The surface covered by this nanobody spans strands, loops and helices of small ribosomal subunit protein bS16, from unclassified Elusimicrobiota. It mixes hydrophobic side chains with polar and charged ones. All structures and binding effects here are computed rather than measured, so they may be mistaken.

Target: MAVAIKLKRIGKTLKPVYRVVVIHSKKRCQGAPIEELGHYNPSNKKDIFLNMERINHWIKIGAIVSDTVKGLIKKQTEVLKSI

Starting nanobody: QVKLQESGGGLVQPGGSLRLSCASSVPISRFYFMGWYRQAPGKQRELVAGIFSDGTTLYADSVKGRFTISRDDAKNTVFLQMNSLTTEDTAVYYCNAREPRRYGTIIYWGQGTQVTVSS

Computed backbone of the complex, before any changes:
């Protein structure tokens, strides 16, 4: 069974907000995610949170990390350095 | 309401050491990140060191090998051990904490503590 760490869009079409979630990779966001691991608001780039402890746990189990989430992991460090 | 209180700043000679403390009015387990930032006169505030809830640390290149950040969850306190200080380390040092919410992030700042490195 494969799982993936992906963004899940929530909120209004004009100003989307994203959850970082782990879900079954064979099903395209069918039903609830397995776990919520963070959030990202593109309209406020400083509003980024990734629970790295839980993300690393799922990676250790074999979760596939989407390219977008990989980018957000790098971005969290950049945000912390720039405030 | 969350309050962060810095202590341990002061005047020290080059080559000396200081230990800064940041006491939180709430359990620091609420924060996914705590860090020290500094601002020298006429300069932008910069990250010095940070620590995530899982113990992972982050340091500015200019302080690597000289400064050590640590946390004590039982005391709700984060520490910054500063060794081999130079005049370029002179700044106001601010404690920072970031708390996740379901929507957004709350950022807390302390009042700052002055560190002066001078002969």
């Amino acid at each position: 069974m494969a799982v993936a760490i992906k963004l899940k869009r929530i909120g209004k079409t004009l100003k989307p907000v994203y959850r970082v979630v782990v879900i079954h990779s064979k099903k395209r966001c069918q039903g609830a995610p397995i776990e919520e691991l963070g959030h990202y608001n593109p309209s406020n780039k400083k509003d980024i949170f990734l629970n790295m402890e839980r993300i690393n746990h799922w990676i250790k189990i074999g979760a596939i990390v989407s390219d977008t989430v990989k980018g957000l992991i790098k971005k969290q460090t950049e945000v912390l350095k720039s405030i | 309401q969350v309050k962060l209180q810095e202590s341990g700043g002061g005047l020290v000679q080059p080559g000396g050491s200081l230990r800064l403390s940041c006491a939180s009015s709430v359990p620091i387990s609420r924060f996914y990140f705590m860090g020290w930032y500094r601002q020298a006169p006429g300069k932008q505030r910069e990250l010095v060191a940070g620590i995530f809830s899982d113990g992972t640390t982050l340091y500015a290149d200019s302080v690597k090998g000289r400064f050590t950040i640590s946390r004590d969850d039982a005391k709700n306190t984060v520490f910054l051990q500063m060794n081999s200080l130079t005049t370029e380390d002179t700044a106001v040092y601010y404690c920072n904490a970031r708390e996740p919410r379901r929507y957004g992030t709350i950022i807390y700042w302390g009042q700052g503590t002055q560190v002066t490195v001078s002969s």

Numbering is sequential along each chain, with no antibody scheme. Every mutation is in the binder, and each round is compared with the incumbent, the best design so far.

What happens on changing Tyr32 to Leu in CDR1, the first binding loop?

Prediction: Predicted affinity decreases. Tyr32 hydrogen-bonds to the backbone of target Ile48 and rests against target Phe49. Leucine keeps hydrophobic character but has neither ring nor hydroxyl, which may be why no reliable complex emerges. The starting design stays.

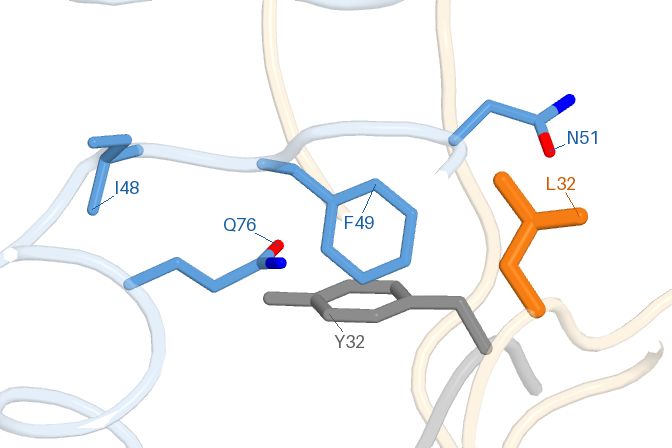
Tyr32 to Leu near target Ile48 and Phe49, with the old side chain gray, the new one orange and target residues blue. These views use one predicted model apiece and draw its polar contacts as dashes; the discussion ignores those that don't recur across predictions.

How does Gly104 to Tyr, in CDR3, fare?

Prediction: The mutation is expected to enhance affinity, and it is kept. Gly104 makes a backbone hydrogen bond to target His39, whereas the tyrosine in this model only grazes target His39 and Asp47. Binder Arg102 gains packing against target Arg19, so the benefit may be indirect; the tyrosine's own contacts do not explain it.

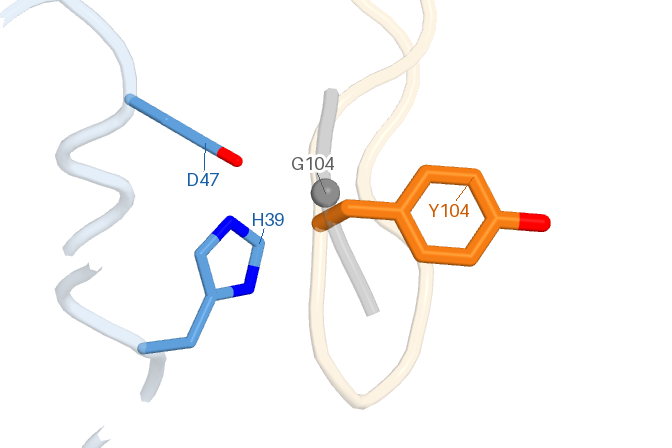
Gly104 to Tyr beside target His39 and Asp47.

What about combining Phe33 to Tyr in CDR1, Phe52 to Ile and Ser53 to Asn in CDR2, and Thr105 to Val in CDR3?

Prediction: This is a predicted gain, and all four join the incumbent. Positions 33 and 52 still touch target Leu80, and Ile52 adds target Met52. Where serine had no steady partner, Asn53 hydrogen-bonds to target Asn51 and the backbone of target Glu53. Val105 gives up threonine's side-chain bonds to target His39 and Asp47, but packs against Asp47 and keeps its backbone bond there.

Binder Asp54 also gains packing with target Met52 and a hydrogen bond to target Asn56, while binder Leu58 trades target Lys81 for Leu80. A better-seated CDR2 is a plausible cause, though no single mutation can take the credit.

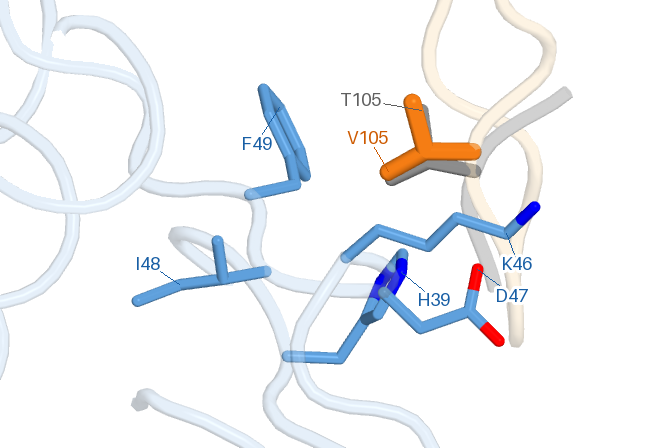
Thr105 to Val among target His39, Asp47 and Phe49.

What follows from Arg98 to Thr with Ile107 to Phe, both in CDR3?

Prediction: Predicted affinity decreases sharply, and the pair is dropped. Arg98 hydrogen-bonds to the backbone of target Lys46 and touches target Leu80, while Ile107 lies against that same lysine. The variant cannot be placed with confidence. Threonine is probably too short to stand in for arginine, but the phenylalanine may contribute too.

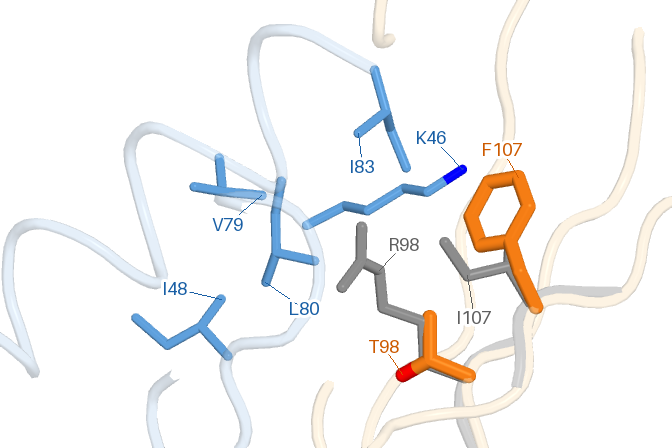
Arg98 to Thr and Ile107 to Phe, overlaid on the earlier pose near target Lys46 and Leu80.

How does the binder respond to Tyr32 to Ile and Tyr33 to Phe in CDR1, plus Pro100 to Leu and Tyr103 to Glu in CDR3?

Prediction: The predicted effect is strongly negative, so the incumbent stands. Tyr32 and Pro100 both contact target Phe49, Tyr33 meets target Leu80, and Tyr103 covers target Ile10 and Arg19. Disturbing several packing sites at once may be too much, but there is no dependable model of the new contacts.

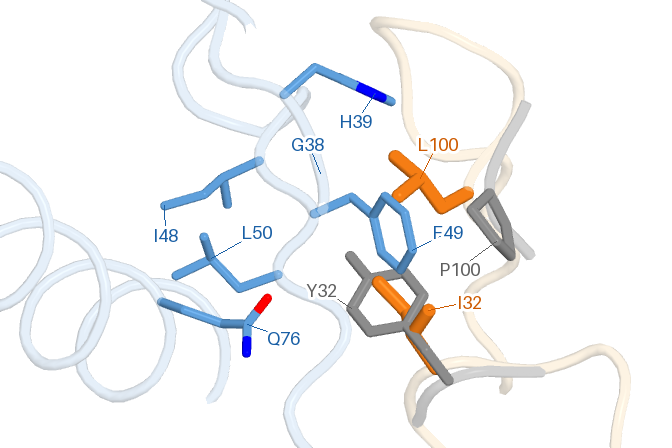
Tyr32 to Ile and Pro100 to Leu, overlaid on the earlier pose near target His39, Ile48 and Phe49.

Suppose Tyr32 to Asp comes with three CDR3 mutations: Asn96 to Gly, Arg102 to Tyr and Tyr104 to Phe. What then?

Prediction: A large predicted loss follows, and none is kept. In the incumbent, Asn96 only brushes target Ile83. Arg102 forms a salt bridge with target Glu36 and backbone bonds to target Arg19 and His39, and Tyr104 now shows a backbone bond to His39 too. The variant has no convincing placement. A carboxylate in place of the ring beside target Phe49 is one suspect.

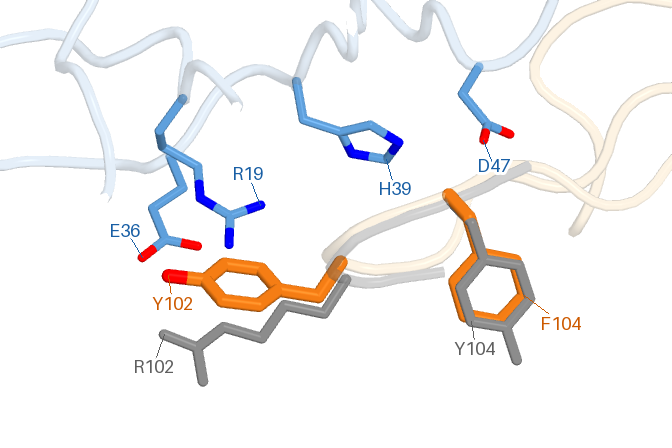
Arg102 to Tyr and Tyr104 to Phe, overlaid on the earlier pose near target Arg19, Glu36 and His39.

Which way do Arg102 to Gln and Ile107 to Gly, both in CDR3, move the design?

Prediction: Predicted affinity increases, making this the incumbent. Gln102 keeps the backbone bonds to target Arg19 and His39. It loses the salt bridge to target Glu36 but also removes a positive charge close to Arg19, and that relief may outweigh the cost. Gly107 gives up contact with target Lys46. Elsewhere, binder Arg45 gains a hydrogen bond to the backbone of target Ile83, and binder Arg98 leaves target Leu80. The two mutations' effects cannot be separated.

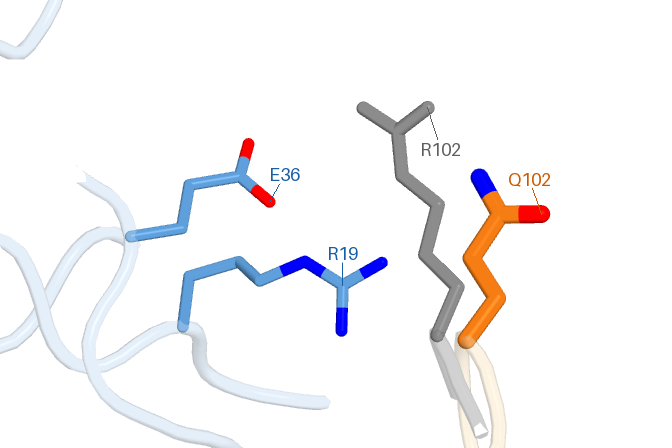
Arg102 to Gln beside target Arg19 and Glu36.

What comes of a round across all three loops: Tyr32 to Lys, Asp54 to Gly, Pro100 to Val and Val105 to Ile?

Prediction: The set is expected to reduce affinity and is discarded. Lys32 still touches target Phe49 but lacks the bond to target Ile48, and Gly54 loses target Met52 and Asn56. Val100 and Ile105 both add packing against target His39. Binder Ile52, Asn53 and Leu58 each lose a contact, although CDR2 gains others. The added contacts apparently do not repay those lost.

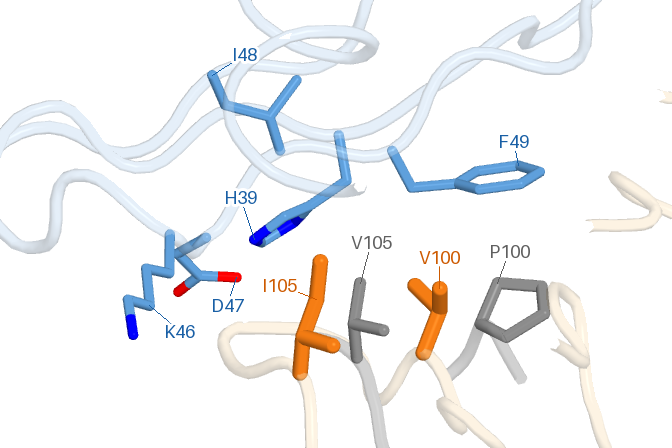
Val105 to Ile and Pro100 to Val near target His39, Asp47 and Phe49.

What do Asn96 to Asp and Arg101 to Leu do in CDR3?

Prediction: They bring a steep predicted loss and are set aside. Asn96 hardly reaches target Ile83, and Arg101 bonds to target His39 through its backbone, as leucine could in principle. These contacts do not explain why the variant lacks a reliable bound structure.

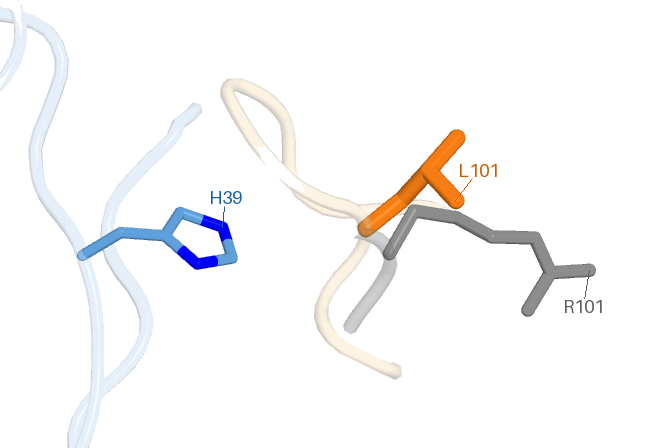
Arg101 to Leu, overlaid on the earlier pose near target His39.

How does Tyr32 to His alone compare with the incumbent?

Prediction: The predicted effect is negative, and tyrosine stays. Histidine preserves the packing against target Phe49 but not the hydrogen bond to the backbone of target Ile48, perhaps because it is shorter. Binder Arg98 picks up a bond to that backbone, apparently without making up the difference.

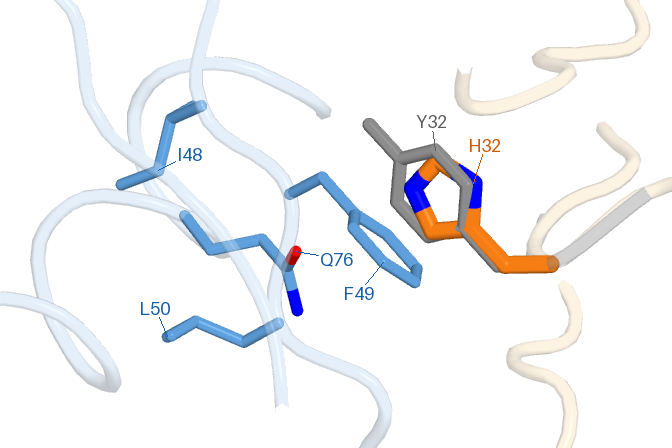
Tyr32 to His beside target Ile48 and Phe49.

What is the effect of Asp54 to Leu in CDR2?

Prediction: Predicted affinity decreases greatly, so aspartate remains. Leucine lies against target Glu53 instead of touching target Met52 and bonding to target Asn56. Binder Asn53 also loses its bonds to target Asn51 and Glu53, and binder Gln102 its bond to target His39. Asp54 seems to support a polar network that a hydrocarbon side chain cannot.

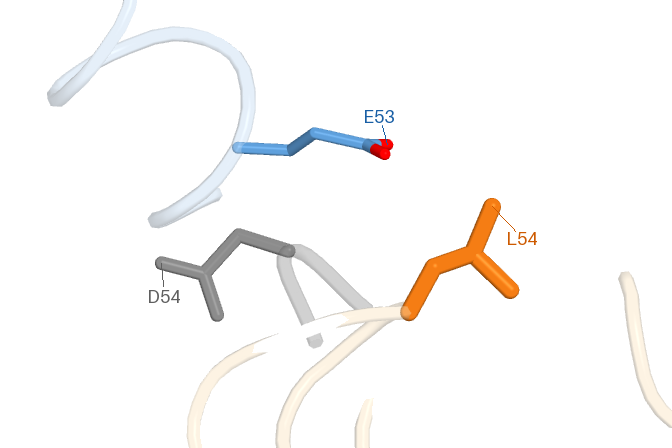
Asp54 to Leu near target Glu53, with the old binder overlaid on the new pose.

And Arg101 to Ser, by itself in CDR3?

Prediction: This is expected to reduce affinity substantially and is not kept. The backbone bond to target His39 fades to a glancing contact, binder Arg45 loses its bond to target Ile83, and binder Leu58 leaves target Thr77. Serine has the same backbone atoms, so arginine's side chain may help by shaping the loop or through its charge. Either would fit the earlier round containing Leu101.

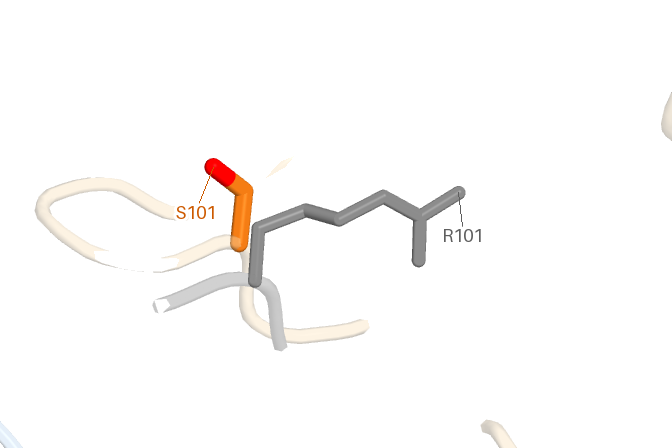
Arg101 to Ser, with no target residue near enough to be drawn.

Where do Tyr32 to Met, Tyr33 to Phe, Ile52 to Leu and Tyr104 to Arg lead together?

Prediction: The result is a large predicted loss, leaving the incumbent unchanged. Met32 keeps target Phe49 but loses the bond to target Ile48. Leu52 only skims target Met52 and Leu80, where isoleucine packs. Phe33 and Arg104 retain their predecessors' contacts, but binder Leu58 loses target Thr77 and Leu80, and binder Arg101 its bond to target His39. Looser packing on the helices may contribute.

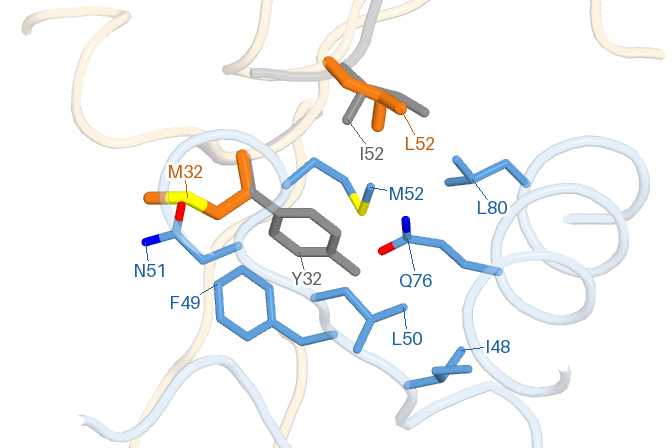
Tyr32 to Met and Ile52 to Leu near target Ile48, Phe49, Met52 and Leu80.

What does a larger ring do, with Tyr32 to Trp?

Prediction: Affinity is predicted to decrease, and Tyr32 is retained. Tryptophan touches target Phe49 and also reaches target Gln76 and Leu80, yet makes no bond to the backbone of target Ile48. Taken with leucine and histidine, this suggests that tyrosine's well-placed hydroxyl matters more than extra surface.

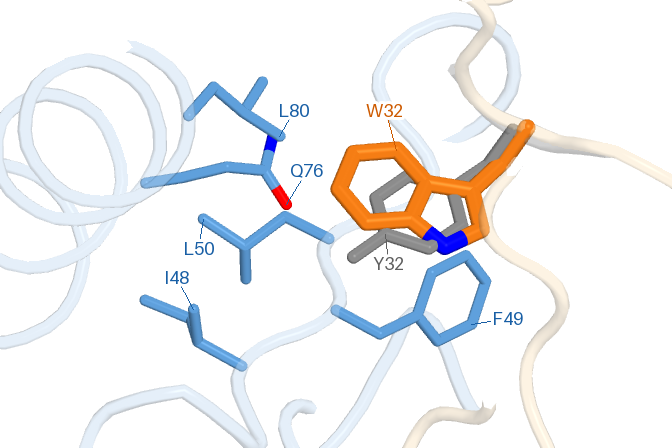
Tyr32 to Trp among target Ile48, Phe49, Gln76 and Leu80.

How does Leu58 to Val, in CDR2, turn out?

Prediction: Its predicted effect is strongly negative, and leucine stays. Leu58 sits against target Thr77 and Leu80, while the valine variant yields no trustworthy complex. Valine is shorter and branches nearer the backbone, so it may fail to reach this helix.

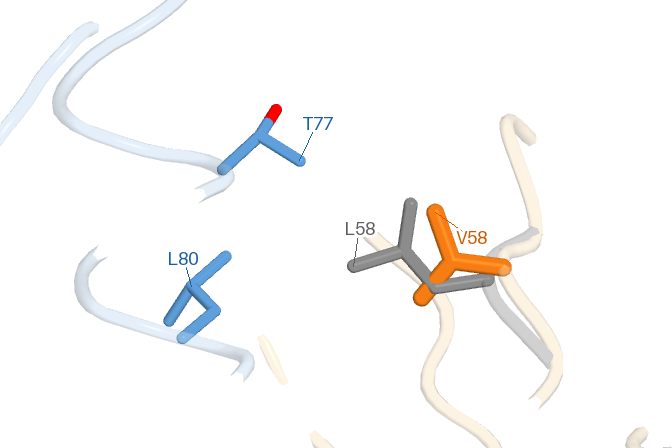
Leu58 to Val, overlaid on the earlier pose near target Thr77 and Leu80.

What if Asp54 to Lys in CDR2 is paired with Tyr103 to Gly in CDR3?

Prediction: The pair is expected to reduce affinity and is not carried forward. Lys54 finds no steady partner in place of target Met52 and Asn56, and binder Asn53 again loses hydrogen bonds. Gly103 abandons the packing against target Ile10 and Arg19 for faint contacts elsewhere, and binder Gln102 loses its bond to Arg19. Either mutation could be responsible.

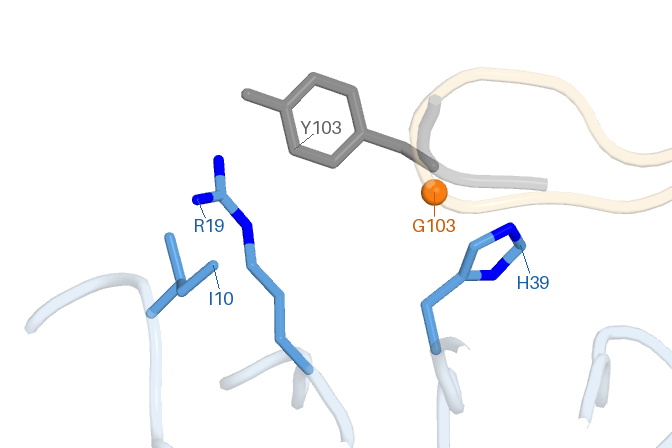
Tyr103 to Gly near target Ile10, Arg19 and His39.

What results from Ile52 to Tyr in CDR2, with Asn96 to Val, Tyr103 to Ser and Val105 to Glu in CDR3?

Prediction: Predicted affinity decreases sharply, and the incumbent holds. With no credible bound structure, only the old contacts offer clues. Tyrosine may crowd target Met52 and Leu80, serine offers little surface to target Ile10 and Arg19, and glutamate would bring like charge beside target Asp47. Asn96 has just a marginal contact with target Ile83 to lose.

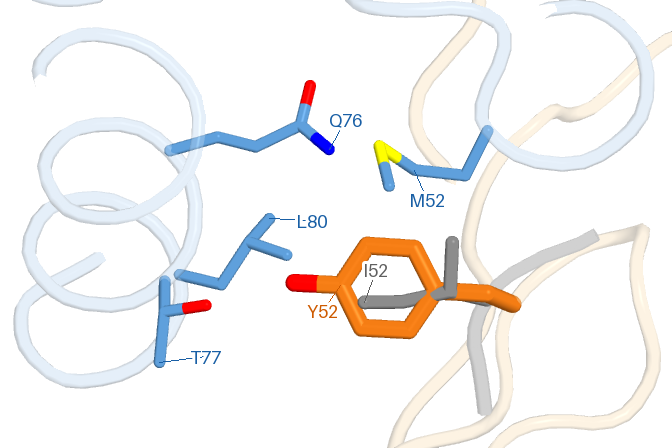
Ile52 to Tyr, overlaid on the earlier pose near target Met52, Gln76 and Leu80.

The best design overall carries Phe33 to Tyr, Phe52 to Ile, Ser53 to Asn, Arg102 to Gln, Gly104 to Tyr, Thr105 to Val and Ile107 to Gly. It shows a large predicted gain over the start, with a confidently modelled interface.

Final nanobody: QVKLQESGGGLVQPGGSLRLSCASSVPISRFYYMGWYRQAPGKQRELVAGIINDGTTLYADSVKGRFTISRDDAKNTVFLQMNSLTTEDTAVYYCNAREPRQYYVIGYWGQGTQVTVSS

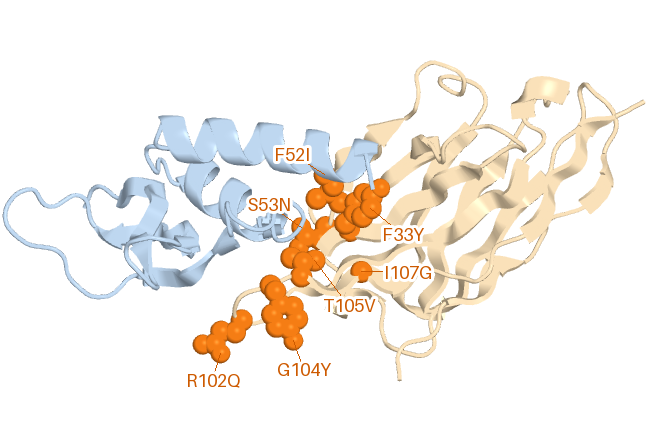
The whole final complex, with the target pale blue, the binder pale orange and side chains that differ from the start as orange spheres.

Against this target, the predictions favor hydrophobic packing around target Phe49 and Leu80, bordered by hydrogen bonds. Binder position 32 does best as tyrosine, which joins binder Pro100 against Phe49 while bonding to the backbone of target Ile48. Leu80 is covered by a ring at binder position 33 and by aliphatic Ile52 and Leu58. Small polar side chains, binder Asn53 and Asp54, suit the target's stretch from Asn51 to Asn56. Framework residues Tyr37, Arg45, Leu47 and Trp109 hold the target's C-terminal end.

In CDR3, the predictions favor backbone hydrogen bonds to target Arg19, His39 and Asp47, with arginine at binder position 101 and tyrosine over glycine at 104. Support for binder Arg98, neutral Gln102, aromatic Tyr103 and hydrophobic Val105 is less direct, since these positions change only in combinations. The clearest things to avoid are replacing binder Tyr32, shortening Leu58, making Asp54 hydrophobic and trimming Arg101. Added packing elsewhere is not predicted to make up for the hydrogen bonds lost at binder positions 32 and 54.